# Editing a minibinder against a Paenibacillus DUF4280 protein

The target is a DUF4280 domain-containing protein from Paenibacillus.

Target sequence: MSSIGAIISLISAGLFAEAETYVVRGAELTCSEGTYPTSLNLPRSHGVYIKEKSVMNTTDCVVEKNIGLFGFCKKTGTVCQPELCGIWSKGKKDLLIDEHPALVDSANLTCVLGGIISIAKNGGQE

Starting binder sequence: NKKLLKKKFKKAKKFAKKNNLKDWILALKPIKDDKVLMVMKFVFKNGEILIEEEEVDKKDVEYEQ

Here is the predicted structure of the unmutated complex.
């Protein structure tokens, strides 16, 4: 065992107490106006892992990098072409990953075209 | 293969199974241009937490981009 400068057990306990709500790479996303779920992608890990799975943050909301297509869009009548407003709506404020809150599965994203994107499966519990 | 991160994942997974841990986390915190602090946190079912920290070279913990 290397020498341990273990100082922040309180923050660590908070992180673990909410581990079931954190969103990791491979989470399943749905759009309220879409016909098909898609995976939440993370090409390069932020360097935080729960049981080997890379934890996402609230800025992991870039089309084609993190977020794919949701099939057919009922609002536009065409194939999904997401245009997202802002960042994920919720994160763990006392756990910063790349200076942004860790993403939690109660978060959503708004598409300018009228859809609400939700996290159906956070990828870490199953 | 000598990827340090994979070796640490393997050891952590074995430790977690052997001790029936509730969970475990590994975090990489940049310290300097070429150094990273690797923090591992092991959560026991009784609520106790074991924290291990190790300074490692950044190149040894890089993975796919």
């Amino acid at each position: 065992m290397s020498s341990i400068g273990a100082i922040i057990s309180l923050i660590s306990a908070g992180l673990f107490a909410e581990a079931e709500t954190y969103v990791v790479r491979g989470a399943e996303l749905t759009c309220s106006e879409g016909t098909y779920p898609t995976s939440l992608n993370l090409p390069r890990s932020h360097g935080v892992y729960i049981k080997e799975k890379s934890v996402m943050n609230t800025t992991d909301c870039v089309v084609e990098k993190n977020i794919g297509l949701f099939g057919f869009c009922k609002k536009t009548g065409t194939v999904c072409q997401p245009e997202l407003c802002g960042i994920w709506s919720k994160g763990k404020k006392d756990l910063l990953i790349d200076e942004h809150p860790a993403l939690v599965d109660s978060a959503n994203l708004t598409c300018v075209l009228g859809g609400i994107i939700s996290i159906a499966k956070n990828g870490g519990q199953e | 293969n000598k990827k340090l991160l994979k070796k640490k994942f393997k050891k952590a997974k074995k430790f977690a199974k052997k001790n029936n841990l509730k969970d475990w986390i590994l975090a990489l915190k940049p310290i300097k241009d070429d150094k990273v602090l690797m923090v591992m946190k092991f959560v026991f079912k009784n609520g106790e937490i074991l924290i291990e920290e190790e300074e490692v070279d950044k190149k040894d913990v890089e993975y796919e981009q």

All structures and binding effects here are predicted by computation rather than measured.

## K13Y

Does K13Y, in the binder's first helix, improve binding to the target?

Prediction: No, it makes binding worse. Binder K13 lies against target E52 and forms a salt bridge with it, while tyrosine only grazes that glutamate. Losing the charge pair probably explains the drop. The starting design remains the baseline.

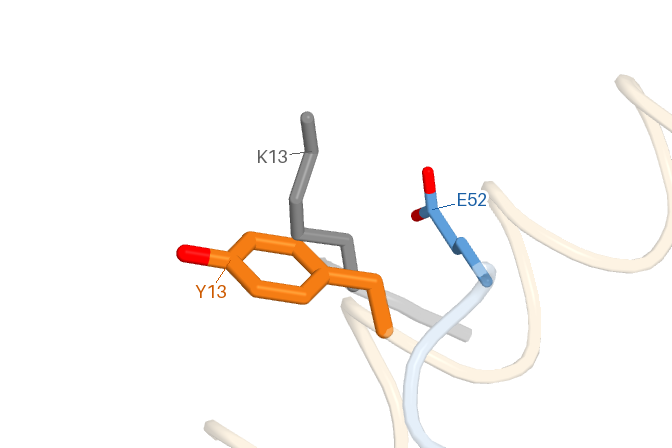
K13Y beside target E52, with the old side chain in gray, the new in orange and target residues in blue. Throughout, dashed lines are the polar contacts of just the one model drawn; some don't hold up in repeat predictions, and the text doesn't count them.

## L28I

How does L28I, in the binder's first strand, affect the thermodynamic favourability of binding?

Prediction: It is essentially unaffected. Isoleucine keeps the backbone hydrogen bond to target G47 but loses leucine's packing there. The pose shifts, separating binder I25 from target I50 and binder I49 from target S12. The edit is not kept.

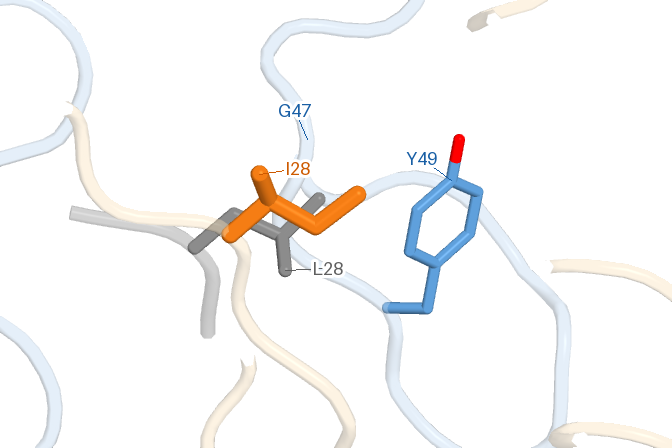
L28I with target G47 and Y49.

## I49V

Is the I49V mutant, altered in the third strand, a stronger or weaker binder than the baseline?

Prediction: Neither, it is about on par. Binder I49 rests against target S12, A13 and F16, whereas the shorter valine finds no lasting partner. That packing seems to contribute little in this pose. The baseline stands.

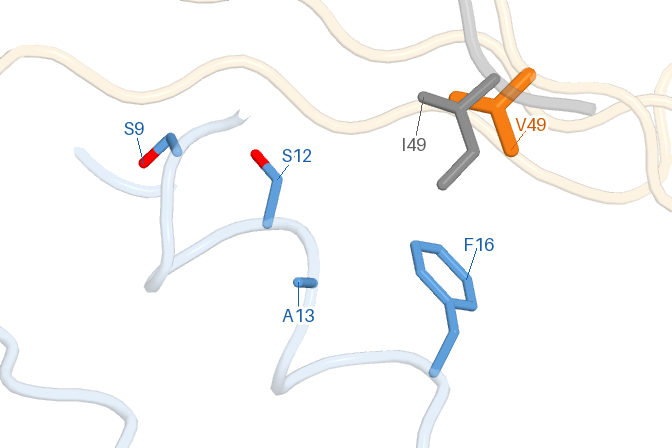
I49V with target S9, S12, A13 and F16.

## Y63T

Does the loop edit Y63T make this a better or a worse binder?

Prediction: Neither; it stays comparable. Tyrosine's packing against target R44 and S45 gives way to a backbone hydrogen bond to R44. As the pose shifts, binder K29 meets target I8, while binder I25 and I49 leave target I50 and S12 respectively. Gains and losses may cancel, and Y63 stays.

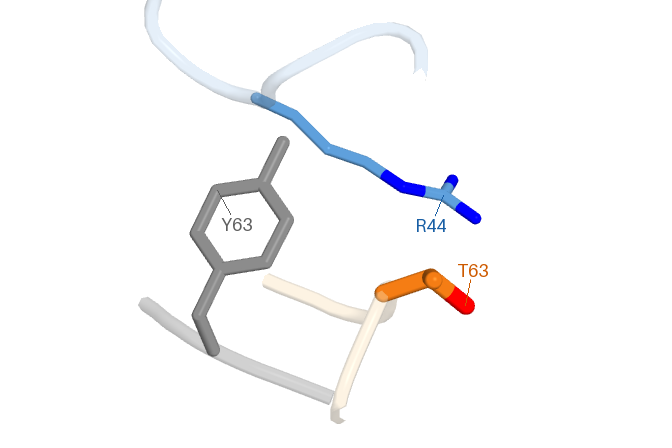
Y63T near target R44, with the old binder laid onto the new pose.

## W24Y

Does W24Y, in the binder's first strand, improve binding?

Prediction: Yes. Both aromatic residues lie against target K51 and E52 and share a backbone hydrogen bond with K51. Tyrosine adds a hydrogen bond to E52, a plausible source of the gain, although the pose also moves. This mutant becomes the baseline.

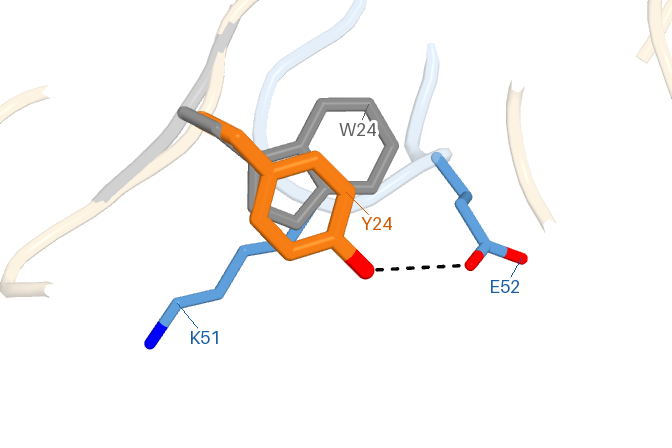
W24Y near target K51 and E52, with the old binder laid onto the new pose.

## K41F

How is the favourability of binding affected by K41F, in the binder's second strand?

Prediction: It goes up sharply. In the current baseline, binder K41 has no stable contact with the target. Phenylalanine settles against the target's helical residues I4, I7 and I8. The pose shifts, bringing binder V39 onto target I4, and binder V43 and I49 onto target I11. Burying this hydrophobic surface probably drives the gain. The baseline now carries W24Y/K41F.

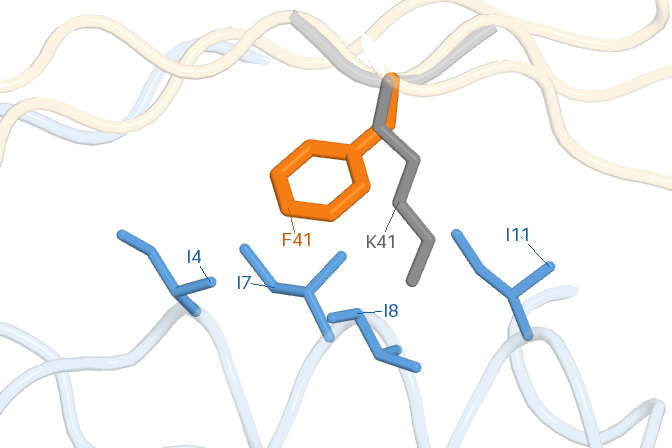
K41F with target I4, I7, I8 and I11, the old binder superimposed on the new pose.

## I25Y

Is the first-strand mutant I25Y a stronger or weaker binder than the baseline?

Prediction: Weaker. Isoleucine contacts target I7 and F16; tyrosine contacts target I11, F16 and I50. Binder F9 gains target K51, but binder Y24 loses its packing against target E52. The larger ring may fit poorly enough to disturb its neighbour. The edit is dropped.

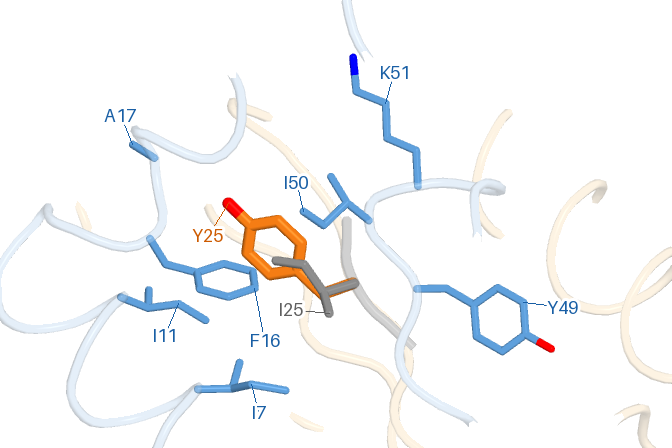
I25Y among target residues including I7, I11, F16 and I50.

## A27S

Does A27S, in the first strand, yield a better or a worse binder?

Prediction: Neither; the two are comparable. Alanine only brushes target S3, I4, I7, G47 and V48. Serine donates or accepts a hydrogen bond with target S3, which may merely repay the cost of taking its hydroxyl out of water. The baseline keeps A27.

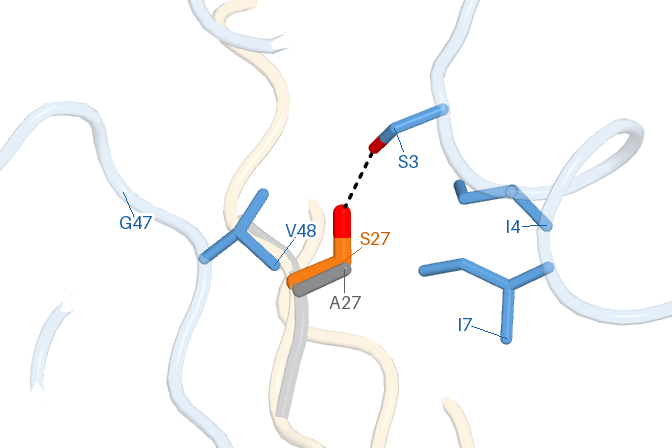
A27S with target S3, I4, I7, G47 and V48.

## Y24P

Does the binder edit Y24P improve binding?

Prediction: No, it makes binding far worse. Tyrosine packs against and hydrogen-bonds to target K51 and E52, whereas the proline mutant cannot be placed reliably on the target. Proline lacks a backbone amide hydrogen and suits strands poorly, so it probably disrupts backbone pairing with K51. Y24 stays.

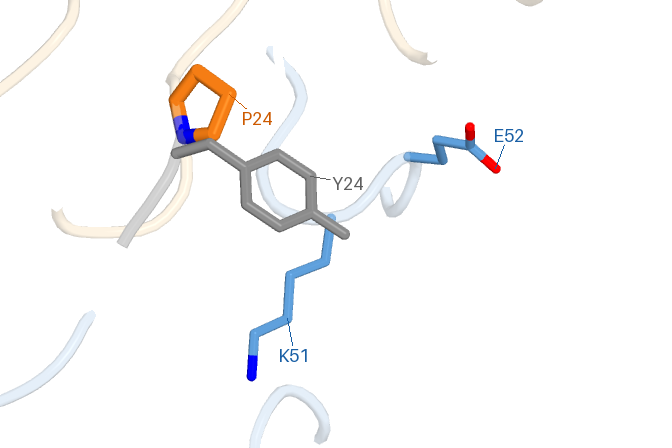
Y24P with target K51 and E52.

## F41L

What happens to the favourability of binding with the binder edit F41L?

Prediction: It hardly changes. Leucine keeps phenylalanine's contacts with target I7 and I8, though not I4. This suggests that the site needs a sizeable hydrophobic side chain, not necessarily a ring. The baseline retains F41.

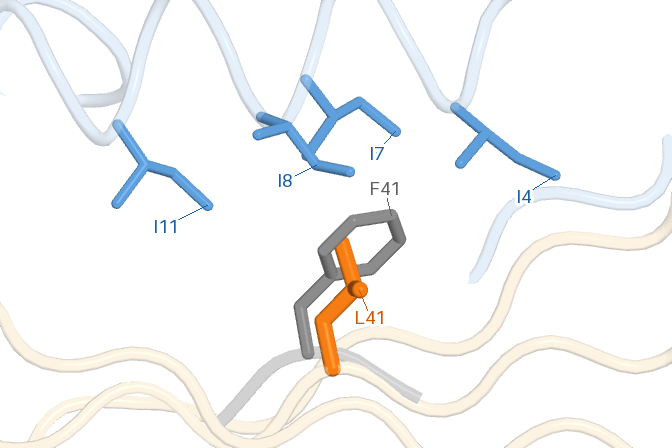
F41L with target I4, I7, I8 and I11.

## D23Q

Does the first-strand mutant D23Q bind more strongly or more weakly than the baseline?

Prediction: More weakly. Aspartate sits against target K51, and glutamine touches both K51 and target I50, so packing alone does not explain the loss. Removing a negative charge beside the lysine may be responsible. The edit is discarded.

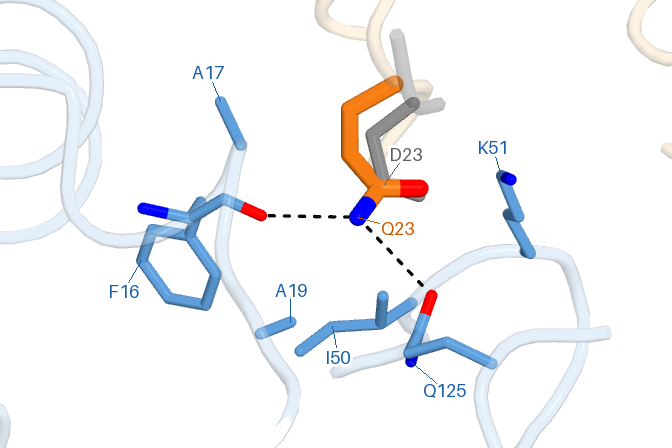
D23Q among target residues including I50 and K51.

## I25L

Does I25L turn the baseline into a better or a worse binder?

Prediction: A much worse binder. Leucine keeps target F16 but trades target I7 for V48 and I50. Binder F41, V43 and I49 all gain contact with F16, while F41 loses target I4, V43 loses target I11 and binder Y63 loses target G47. Since tyrosine also fares poorly, isoleucine's particular shape may organise this hydrophobic cluster. I25 stays.

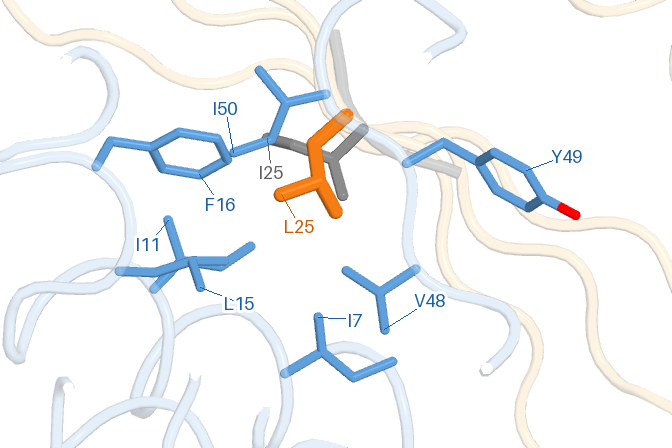
I25L among target residues including I7, F16, V48 and I50.

## L26V

Does L26V, in the binder's first strand, improve binding?

Prediction: No, it weakens binding greatly. Both residues lie against target Y49 and pair with its backbone, so the local contacts do not explain the drop. Elsewhere, binder K29 loses target I4 and binder E64 loses target R44. The shorter valine may cover the ring less well. The baseline is unchanged.

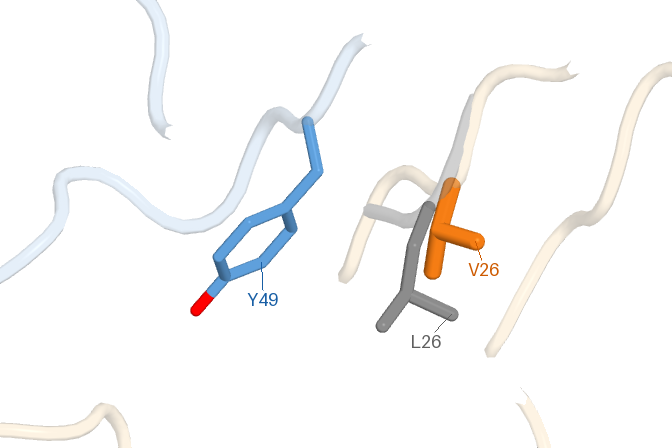
L26V beside target Y49.

## A27L

How does the binder edit A27L affect the favourability of binding?

Prediction: It stays about level. Leucine turns alanine's glancing contacts with target S3, I4 and I7 into closer packing. Binder L28 gains target Y49, while binder K29 loses target I4. With serine also neutral, this position appears tolerant. The edit is not carried forward.

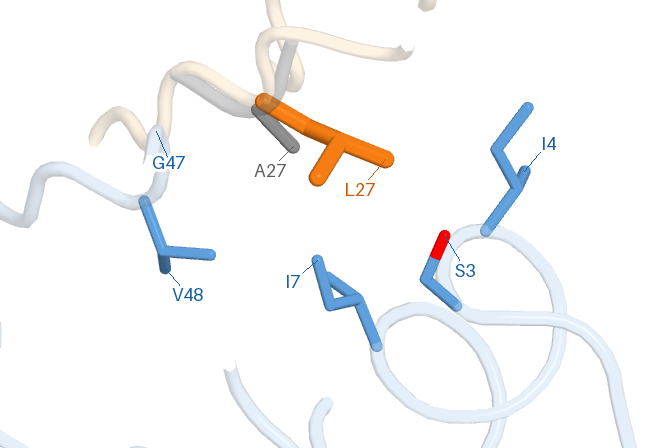
A27L with target S3, I4, I7, G47 and V48.

## I49L

Is the I49L mutant a stronger or weaker binder than the baseline?

Prediction: Weaker. Binder I49 now rests on target I11, which leucine scarcely reaches. Binder F41 loses target I4, binder V43 loses I11, and binder D23 swaps packing for a salt bridge with target K51. A loosened hydrophobic cluster is the likely cause; the neutral I49V result comes from an earlier pose. I49 stays.

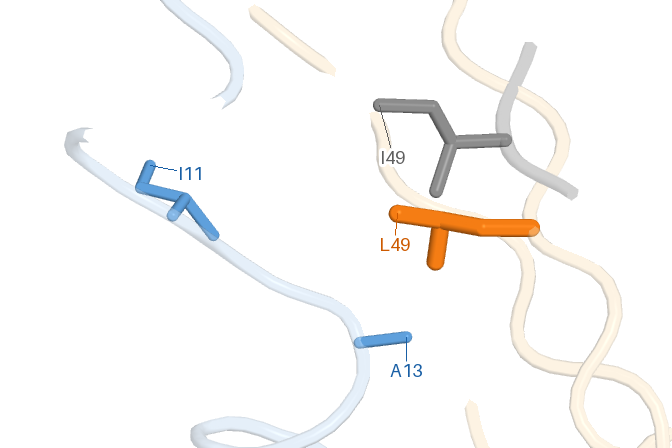
I49L with target I11 and A13.

## K13R

Does K13R make a better or a worse binder?

Prediction: A better binder. In this baseline, binder K13 only skims target E52, whereas arginine forms a salt bridge with it. Its longer reach and broad charged group probably recover the pairing seen in the starting pose. The edit joins the baseline.

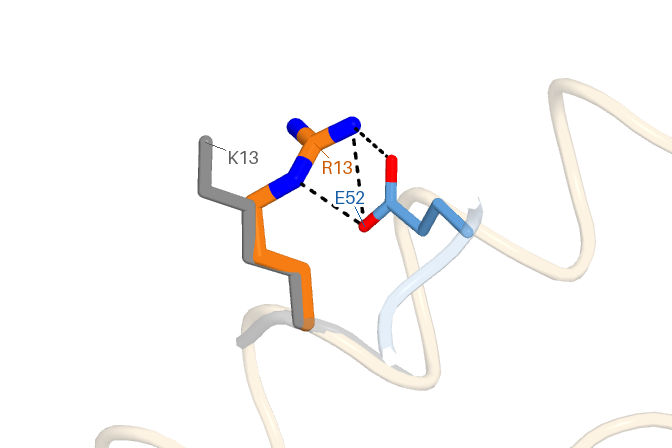
K13R beside target E52.

## F9R

Does F9R, in the binder's first helix, improve binding?

Prediction: No, binding becomes far worse. Phenylalanine lies against target Y49 and E52, but the arginine mutant yields no dependable bound arrangement. Although arginine could in principle pair with E52, it apparently cannot replace the ring's packing. F9 stays.

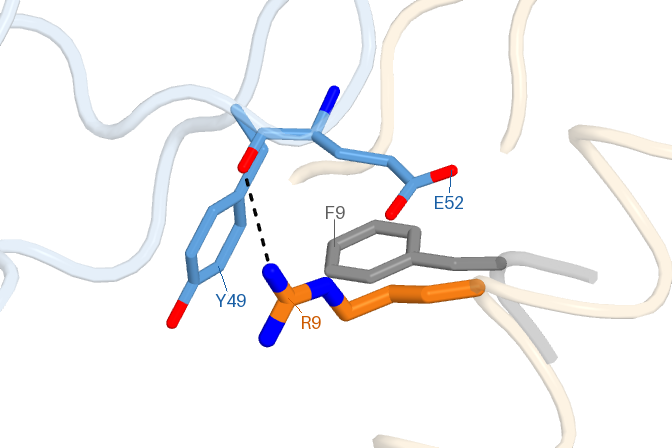
F9R with target Y49 and E52.

## The final design: K13R/W24Y/K41F

The best design carries K13R/W24Y/K41F. It is predicted to bind far better than the start, and its interface is modelled with confidence.

Final binder sequence: NKKLLKKKFKKARKFAKKNNLKDYILALKPIKDDKVLMVMFFVFKNGEILIEEEEVDKKDVEYEQ

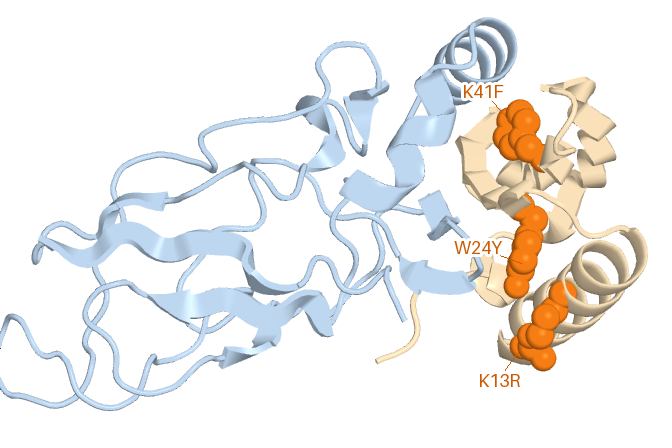
The final complex, with the target in pale blue, the binder in pale orange and side chains that differ from the start as orange spheres.

## What this target wants from a binder

The predictions favour a binder strand whose positions 24, 26 and 28 pair with the backbone of target K51, Y49 and G47. Along it, they prefer tyrosine at 24, hydrogen-bonding to target E52; isoleucine at 25, against target F16; and leucine at 26, against target Y49. Nearby, they favour binder D23 beside target K51, binder F9 against target Y49, and binder R13 paired with target E52.

They also favour covering the target's helical I4, I7, I8 and I11 with hydrophobic side chains: phenylalanine or leucine at binder position 41, supported by V39, V43 and I49. Binder positions 27, 28 and 63 tolerate the edits tried.

The binder changes to avoid, on these predictions, are proline in the pairing strand, arginine at 9, lysine at 41, and the uncharged replacements tried at 13 and 23. Even conservative swaps at 25, 26 and, in the final pose, 49 can weaken predicted binding, so shape appears to matter there as well as hydrophobicity.